# Tuning an antibody against a clostridial acyl carrier protein

The target was an acyl carrier protein from Clostridia, and the binder was an antibody Fv made of heavy chain (HC) and light chain (LC) variable domains. Every structure here was modeled, so each effect on binding is a prediction rather than a measurement.

Target sequence: MFEKIAKIIAEQLEIDDLSNIKPETSIMNDLEADSLDAVEIVMAIEDEFGIEISDEDAEQFKNIGDIARYVESRQA

Starting design: VH: QVQLVQSGAEVKKPGSSVKVSCKASGYTFTDHLINWVRQAPGQGLEWMGRVFVIFDDPDYAEKFKKRVTITADKSTSTAYMELSSLRSEDTAVYYCARLASRRNSESYWGQGTLVTVSS VL: EIVLTQSPDFQSVTPKEKVTITCSANSAVKYVYWYQQKPDQSPKLWVHGTSNLQSGVPSRFSGSGSGTDFTLTINSLEAEDAATYYCHHRHRNTHTFGGGTKVEIK

Folding the sequences together gives this model.
């Protein structure tokens, strides 16, 4: 799951250097995404996995690992 | 110093396939994407696709999707592009490249591989 | 799908004169990149992020623009500037190049 989420994030942020893409990586702080980037990433994840992510849940994500675990839990 | 070194020129018949190699050095191969771009004689640059090397996960331009296969061999730090069902209009110089993006100000290109398709 | 249209396709210009190359996108983009390519050579990144000259690029080059319209300018053409120039944009996982502008010394 982490790999699929990391790929979506790299594509949305146009990142070609993946050396800093790890489960503990923060999209906002480490990858310097702005609020619009964050919204677009959430939408891309919803589309890929056919799920809905509330704004309240999205605000709780601290790193990519959190996102991956959340998506896994919603696909049961 | 980053280098992308490609395989040599090839002459192919219509209907056959070609596989071009791109050996990377001077950086950690799994940290970066590899793109493939071609240029027909006297024509512009045309993006064909790319591979996420770490995931071995390619993506292709729609025009080439049915005929192109892009792969990477982590053990040899080498990317490959294979184009099947060749036609004369596939005659071009084929480049592997790390392309610029908003968060990456560096770009590195292979020397190019001329593929000539003729009867 | 983003399409980049360059104009003109070709310019033959007297040394020391100004060269202007345009790149128009079919919808708004945040950045374009410019590449220089000389005959029988691989392209080189020339301008990053619309206006940032790469190391070693002469100050006679400048890039500008926003939205759908971008330009590369050579304010006083030198012989070594004869080349084909391409604009480039990345949108998510897709790359697009303009058709190129060939600049020759008259």
């Amino acid at each position: 799951m982490f790999e699929k989420i990391a790929k979506i994030i790299a594509e949305q942020l146009e990142i070609d250097d993946l050396s800093n893409i790890k489960p503990e990586t923060s999209i906002m702080n480490d990858l310097e995404a702005d609020s619009l980037d964050a919204v677009e990433i959430v939408m891309a994840i919803e589309d890929e996995f056919g799920i809905e992510i509330s704004d309240e849940d999205a605000e709780q994500f601290k790193n990519i690992g959190d996102i991956a675990r959340y998506v896994e839990s919603r696909q049961a | 110093q980053v280098q992308l070194v490609q395989s040599g020129a090839e002459v192919k018949k219509p209907g056959s396939s070609v596989k071009v190699s791109c050996k990377a050095s001077g950086y950690t191969f799994t940290d970066h994407l590899i793109n493939w771009v071609r240029q027909a004689p006297g024509q512009g640059l045309e993006w064909m696709g790319r591979v996420f090397v770490i995931f071995d996960d390619p993506d292709y331009a729609e025009k080439f999707k049915k005929r192109v296969t892009i792969t990477a061999d982590k053990s040899t730090s080498t990317a490959y592009m294979e184009l099947s069902s060749l036609r004369s209009e596939d005659t071009a110089v084929y480049y592997c490249a790390r392309l610029a993006s908003r968060r990456n100000s560096e770009s590195y290109w292979g020397q190019g591989t001329l593929v000539t398709v003729s009867s | 799908e983003i399409v980049l249209t360059q104009s003109p396709d070709f310019q033959s210009v007297t040394p020391k004169e100004k060269v202007t190359i345009t790149c128009s996108a079919n919808s708004a983009v945040k950045y374009v990149y410019w590449y220089q390519q000389k005959p029988d050579q691989s392209p080189k990144l020339w301008v990053h992020g619309t206006s940032n000259l790469q190391s070693g690029v002469p100050s006679r080059f400048s890039g500008s623009g926003s939205g759908t319209d971008f330009t590369l300018t050579i304010n006083s053409l030198e012989a070594e500037d004869a080349a084909t120039y391409y604009c480039h944009h990345r949108h998510r996982n897709t790359h697009t190049f303009g058709g190129g502008t060939k600049v020759e010394i008259k």

Residues are numbered sequentially along each chain, without an antibody numbering scheme.

The starting antibody sat across the target's first helix and the acidic loop after it. CDR-H2 covered the helix: HC Phe52 and Phe55 lay against its surface, while HC Asp57 and Arg50 formed salt bridges with target Lys7 and Glu11, respectively. In CDR-H1, HC Asp31, His32 and Leu33 followed the target loop from Asp16 to Ser19.

From CDR-H3, HC Arg102 and Arg103 both paired with target Asp37. The light chain contributed through CDR-L3, where LC Arg90 formed a salt bridge with target Asp16, LC Arg92 rested on target Gln12, and LC Asn93 met target Glu11.

## Trial 1: HC serine 105 to glutamate

Changing HC serine 105 to glutamate left predicted affinity about the same. Neither residue kept up any contact with the target from this CDR-H3 position, so the added charge had no evident partner. The starting design remained the running best.

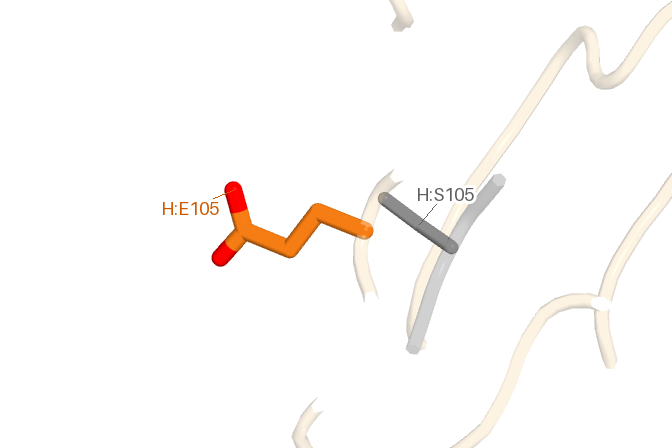
HC serine 105 to glutamate, with the old side chain gray and the new one orange; target residues, blue in the close-ups, are too distant to appear here. Only one of the repeated predictions is pictured each time, with dashes for its possible hydrogen bonds; the text counts only contacts that most of the models share.

## Trial 2: HC phenylalanine 52 to leucine

Mutating HC phenylalanine 52 to leucine gave a poorer predicted binder. The aromatic ring had lain against target Lys7, Ala10, Glu11 and Leu18, spanning helix and loop. The leucine variant could not be placed reliably on the target, so its contacts were unknown, but a smaller side chain may have covered this patch less well. Phenylalanine stayed.

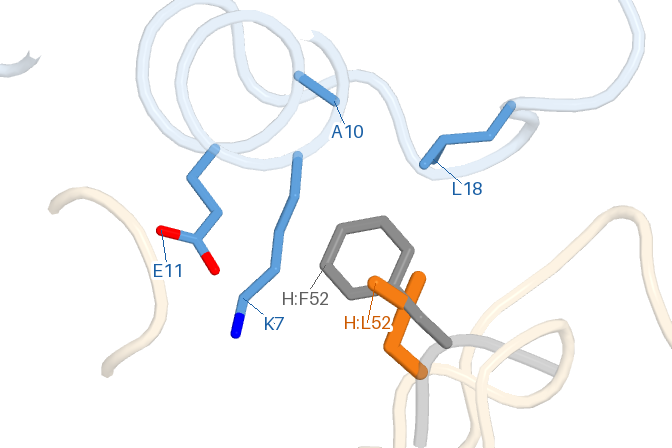
HC phenylalanine 52 to leucine, with target Lys7, Ala10, Glu11 and Leu18.

## Trial 3: LC arginine 92 to tyrosine

The mutation of LC arginine 92 to tyrosine was expected to hurt and was dropped. Arginine had rested against target Gln12, whereas tyrosine yielded no trustworthy model of the complex. One possibility is that a flexible, positive side chain suited this acidic neighborhood better than a neutral ring.

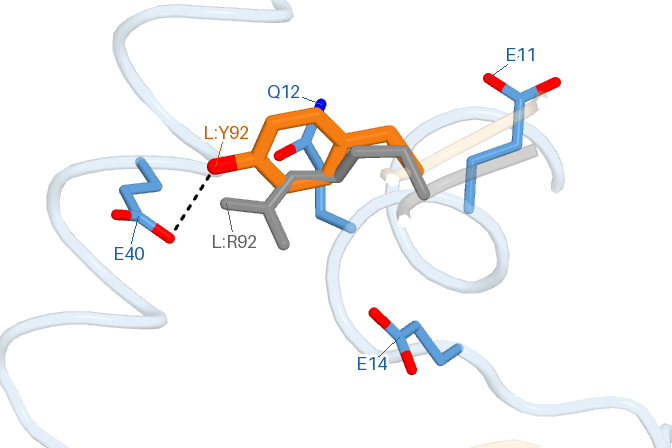
LC arginine 92 to tyrosine, with target Glu11, Gln12, Glu14 and Glu40.

## Trial 4: HC leucine 33 to valine

After the change of HC leucine 33 to valine, predicted affinity was higher. Leucine had touched target Asp16 and Leu18. Valine gave up Leu18 but stayed against Asp16 and added a hydrogen bond between their backbones. Elsewhere, HC Arg50 gained a salt bridge with target Asp16, and HC Phe55 reached target Leu18.

The shorter, still hydrophobic side chain probably let the two main chains draw closer. This design became the running best.

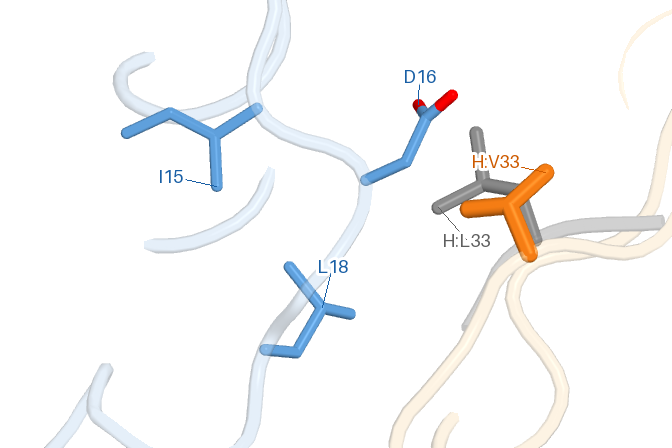
HC leucine 33 to valine, beside target Ile15, Asp16 and Leu18.

## Trial 5: HC histidine 32 to tyrosine

Switching HC histidine 32 to tyrosine produced a near tie with the running best by the score. Both rings leaned on target Asp17, and tyrosine also hydrogen bonded to it. However, HC Arg103 lost its hydrogen bond to the backbone of target Leu31, which may have offset the gain. Histidine was retained.

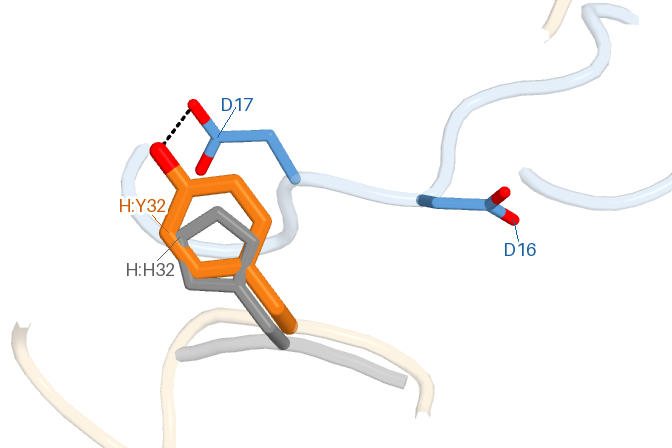
HC histidine 32 to tyrosine, beside target Asp16 and Asp17.

## Trial 6: LC arginine 92 to lysine

Changing LC arginine 92 to lysine was expected neither to help nor to hurt. Lysine reproduced both the contact with target Gln12 and the backbone hydrogen bond to target Glu14 that arginine made in the running best. Alongside the tyrosine result, this suggested that either long, positive side chain could serve. Arginine stayed.

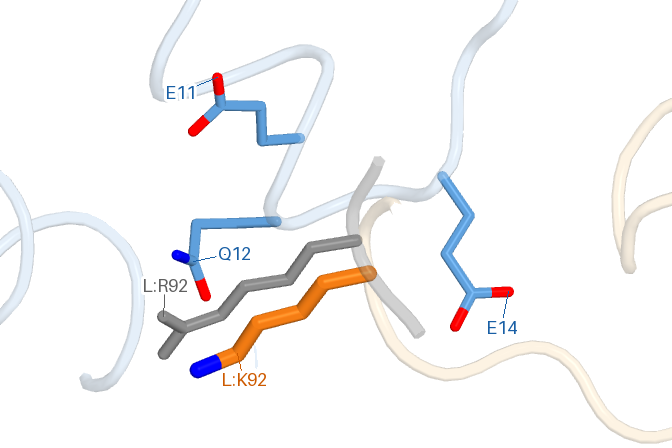
LC arginine 92 to lysine, with target Glu11, Gln12 and Glu14.

## Trial 7: HC valine 33 to serine

Taking HC valine 33 to serine made a far poorer predicted binder. Valine had sat against target Asp16 with their backbones hydrogen bonded, but the serine variant's position on the target was uncertain. Serine is smaller and polar, so it may have lacked the hydrophobic bulk to seat the loop. Valine was kept.

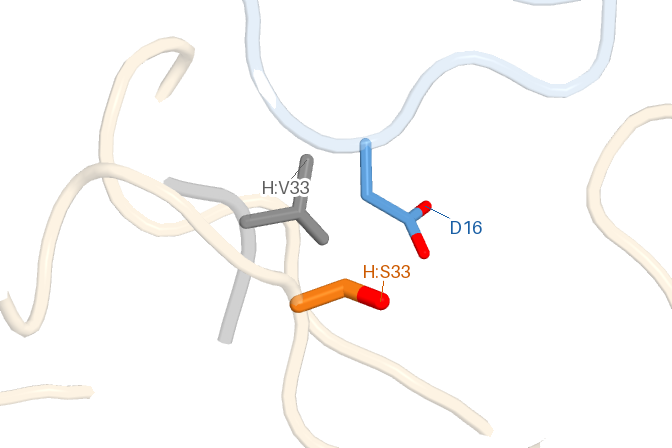
HC valine 33 to serine, next to target Asp16.

## Trial 8: HC arginine 102 to leucine

The mutation of HC arginine 102 to leucine had little effect on predicted affinity. In the running best, this arginine only grazed target Leu13, Glu14 and Asp37, so there was apparently little to lose. Leucine just brushed Glu14. HC Phe52 and Phe55 gained contacts on the helix, while LC Arg90 lost a hydrogen bond to the backbone of target Glu14. The mutation was not kept.

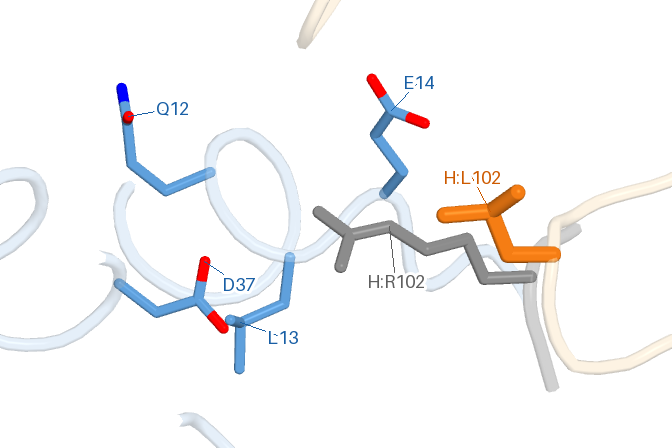
HC arginine 102 to leucine, with target Gln12, Leu13, Glu14 and Asp37.

## Trial 9: HC aspartate 57 to methionine

Changing HC aspartate 57 to methionine gave a far better predicted binder. Aspartate had touched only target Lys7, its salt bridge partner. Methionine gave up the charge pairing and lay along target Glu3, Lys4 and Lys7, while HC Phe55 exchanged a contact with target Leu18 for one with Ala6.

Lysine and glutamate carry their charges on hydrocarbon stems, which can form a surface for a flexible, nonpolar side chain. Covering those stems was plausibly worth more than a salt bridge competing with water. Methionine joined HC Val33 in the running best.

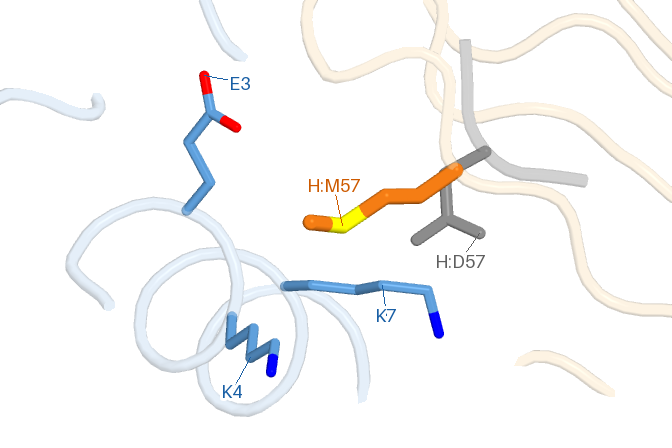
HC aspartate 57 to methionine, with target Glu3, Lys4 and Lys7.

## Trial 10: LC asparagine 93 to lysine

Mutating LC asparagine 93 to lysine was expected to help. Asparagine had hydrogen bonded to target Glu11. Lysine stayed against that residue and formed a salt bridge with it, and neighboring LC Arg92 gained one too.

This charge pairing seems to have outweighed the costs: the new lysine sat near the positive target Lys7, HC Phe52 lost touch with target Ala10, and LC Arg92 lost a hydrogen bond to target Gln12. The mutation was carried into the running best.

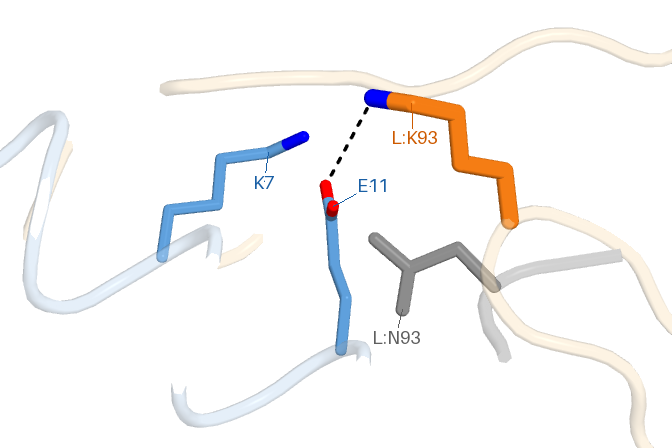
LC asparagine 93 to lysine, with target Lys7 and Glu11.

## Trial 11: HC methionine 57 to tryptophan

After the change of HC methionine 57 to tryptophan, predicted affinity was much lower. Tryptophan still met target Lys4 and Lys7 but no longer reached Glu3. Its broad, rigid ring may have been unable to follow the helix as methionine did, although the lost contact alone hardly explained so large a drop. Methionine stayed.

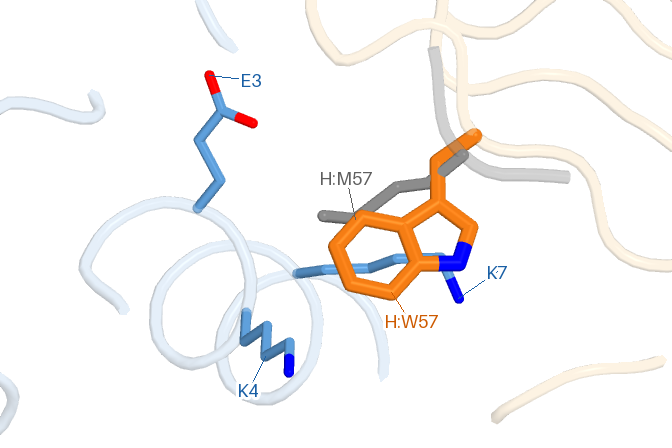
HC methionine 57 to tryptophan, with target Glu3, Lys4 and Lys7.

## Trial 12: HC proline 58 to threonine

Switching HC proline 58 to threonine made a comparable predicted binder. Both residues had only glancing contact with target Lys7, which suggested that this position contributed little to the interface. The running best kept its proline.

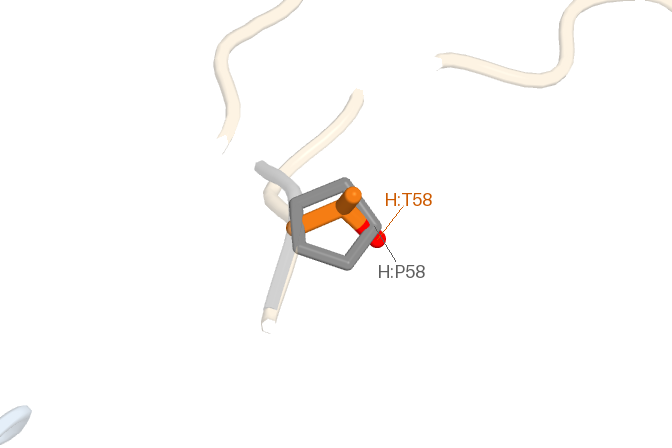
HC proline 58 to threonine, with no target residue near enough to be drawn.

## Trial 13: HC valine 33 to leucine

Returning HC valine 33 to leucine gave a design that was inferior by the score. Leucine still touched target Asp16, but the hydrogen bond between their backbones disappeared. HC His32 picked up a bond to the Asp16 backbone, while LC Lys93 lost its salt bridge with target Glu11. The preference for the shorter side chain thus held with the later mutations present, and valine remained.

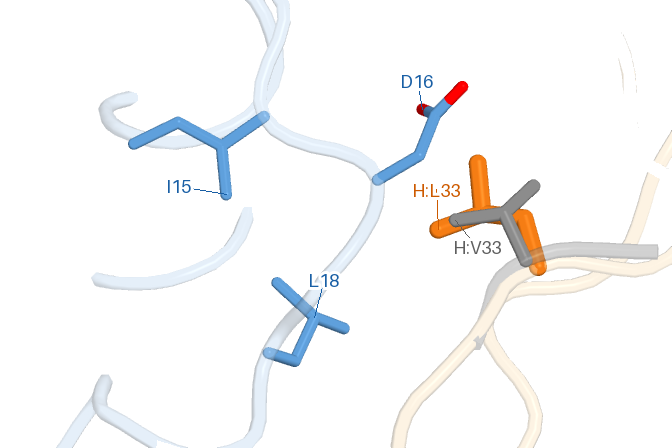
HC valine 33 to leucine, beside target Ile15, Asp16 and Leu18.

## Trial 14: HC glutamate 106 to lysine

Changing HC glutamate 106 to lysine left predicted affinity essentially unchanged. Neither side chain made lasting contact with the target. Even against such an acidic protein, extra positive charge seemed to offer little without a partner, and the mutation was set aside.

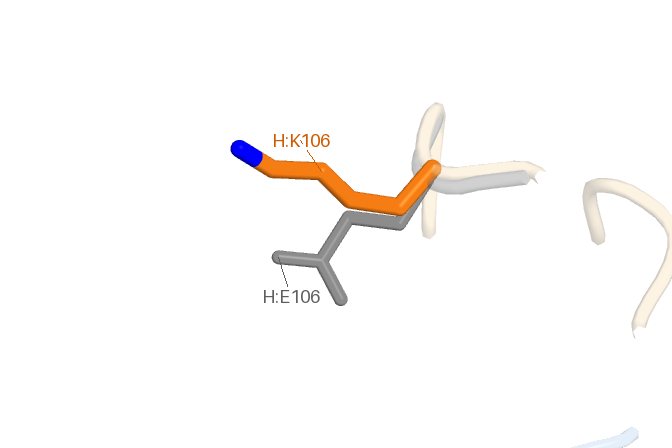
HC glutamate 106 to lysine, with no target residue close enough to show.

## Trial 15: HC valine 33 to arginine

The mutation of HC valine 33 to arginine was expected to hurt badly. Arginine formed a salt bridge with target Asp16 and hydrogen bonds to the backbones of target Ala10 and Ile15, and HC His32 and Arg50 gained contacts as well. Yet valine's backbone bond to target Asp16 was gone, as was the salt bridge between LC Lys93 and target Glu11.

Accommodating a long, charged residue probably disturbed a close fit that the new polar contacts could not replace. Valine stayed.

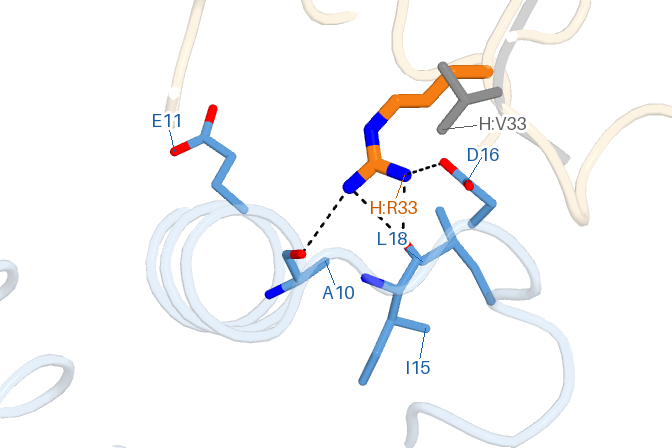
HC valine 33 to arginine, with target Ala10, Glu11, Ile15, Asp16 and Leu18.

## Trial 16: HC aspartate 59 to asparagine

Mutating HC aspartate 59 to asparagine lowered predicted affinity. Aspartate had formed a salt bridge with target Lys7 while sitting near the negative target Glu11. Asparagine replaced that repulsion with a hydrogen bond but gave up the bridge.

Among the surrounding shifts, HC Arg50 gained a salt bridge with target Asp16, LC Arg92 lost its own with target Glu11, and HC Phe55 and Met57 lost touch with target Lys7 and Lys4, respectively. The aspartate may have held CDR-H2 against the helix, and it was retained.

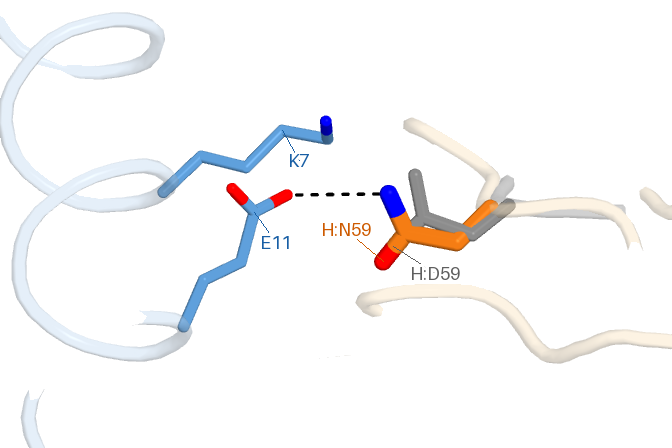
HC aspartate 59 to asparagine, with target Lys7 and Glu11.

## Trial 17: HC aspartate 31 to arginine

Changing HC aspartate 31 to arginine made the design far inferior by the score. Arginine removed the repulsion with target Asp17 and preserved both the backbone hydrogen bond with target Leu18 and the contact with Ser19. LC Tyr31 also gained a hydrogen bond to target Glu14. These contacts did not explain the decline, and aspartate stayed.

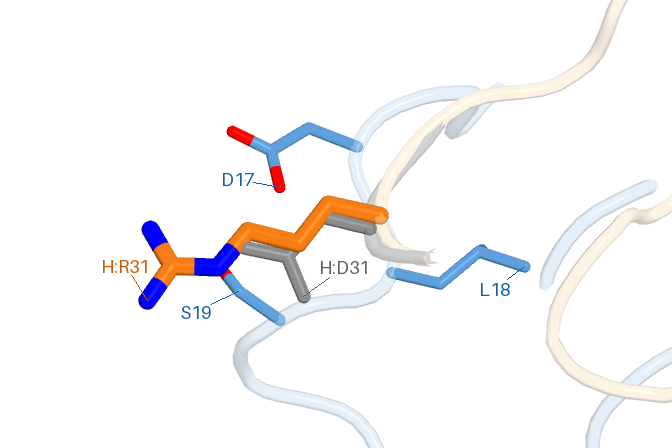
HC aspartate 31 to arginine, with target Asp17, Leu18 and Ser19.

## Trial 18: HC arginine 103 to leucine

After the change of HC arginine 103 to leucine, predicted affinity was about the same. Arginine had hydrogen bonded to the backbones of target Leu13 and Leu31, whereas leucine settled against the hydrophobic target Ile15. Among other shifts, HC Arg102 gained a backbone bond with target Glu14, and LC Arg92 lost its salt bridge with target Glu11. Gains and losses apparently balanced, and the running best stood.

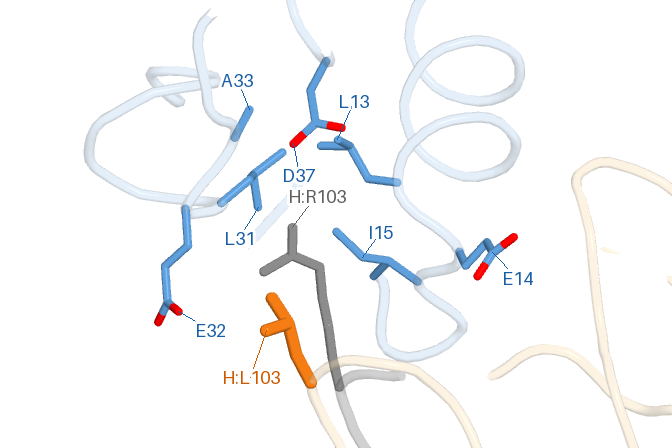
HC arginine 103 to leucine, with target residues including Leu13, Glu14, Ile15 and Leu31.

## The final design

The best design overall emerged from trial 10 and combined HC leucine 33 to valine, HC aspartate 57 to methionine and LC asparagine 93 to lysine. Its predicted affinity was far higher than that of the starting design, and its interface was modeled with confidence.

Final design: VH: QVQLVQSGAEVKKPGSSVKVSCKASGYTFTDHVINWVRQAPGQGLEWMGRVFVIFDMPDYAEKFKKRVTITADKSTSTAYMELSSLRSEDTAVYYCARLASRRNSESYWGQGTLVTVSS VL: EIVLTQSPDFQSVTPKEKVTITCSANSAVKYVYWYQQKPDQSPKLWVHGTSNLQSGVPSRFSGSGSGTDFTLTINSLEAEDAATYYCHHRHRKTHTFGGGTKVEIK

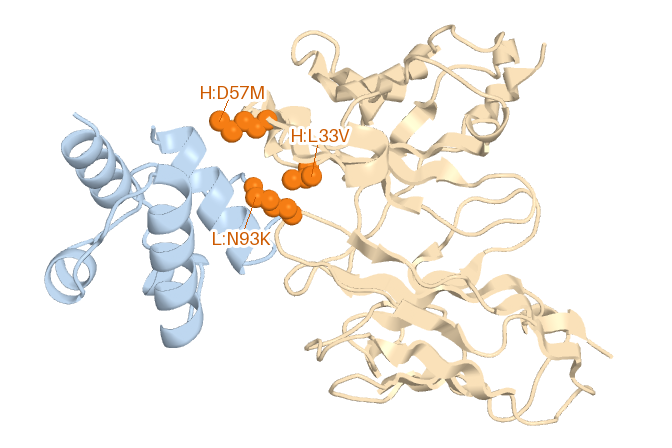
The final complex, with the target pale blue, the binder pale orange and the side chains that differ from the start shown as orange spheres.

## What this target wants from a binder

Along the target's first helix, the predictions favored nonpolar cover with well-placed charges beside it. That meant a flexible methionine at HC 57 across target Glu3, Lys4 and Lys7, and an aromatic phenylalanine at HC 52, with HC Phe55 alongside. It also meant a negative residue at HC 59 for target Lys7, and long, positive residues at LC 92 and 93 near target Glu11.

At the acidic loop, they favored a compact, hydrophobic valine at HC 33, with its backbone bonded to target Asp16, and aspartate over arginine at HC 31. LC Arg90 also paired with target Asp16, though it was never varied. The tested positions in CDR-H3, along with HC 32 and 58, tolerated their mutations without predicted gain.

The predictions argued against serine, leucine or arginine at HC 33, aspartate or tryptophan at HC 57, leucine at HC 52 and tyrosine at LC 92. They also discouraged removing the binder's acidic residues simply because the target is acidic: HC Asp31 and Asp59 each sat near a like charge, yet the replacements tried both lowered predicted affinity.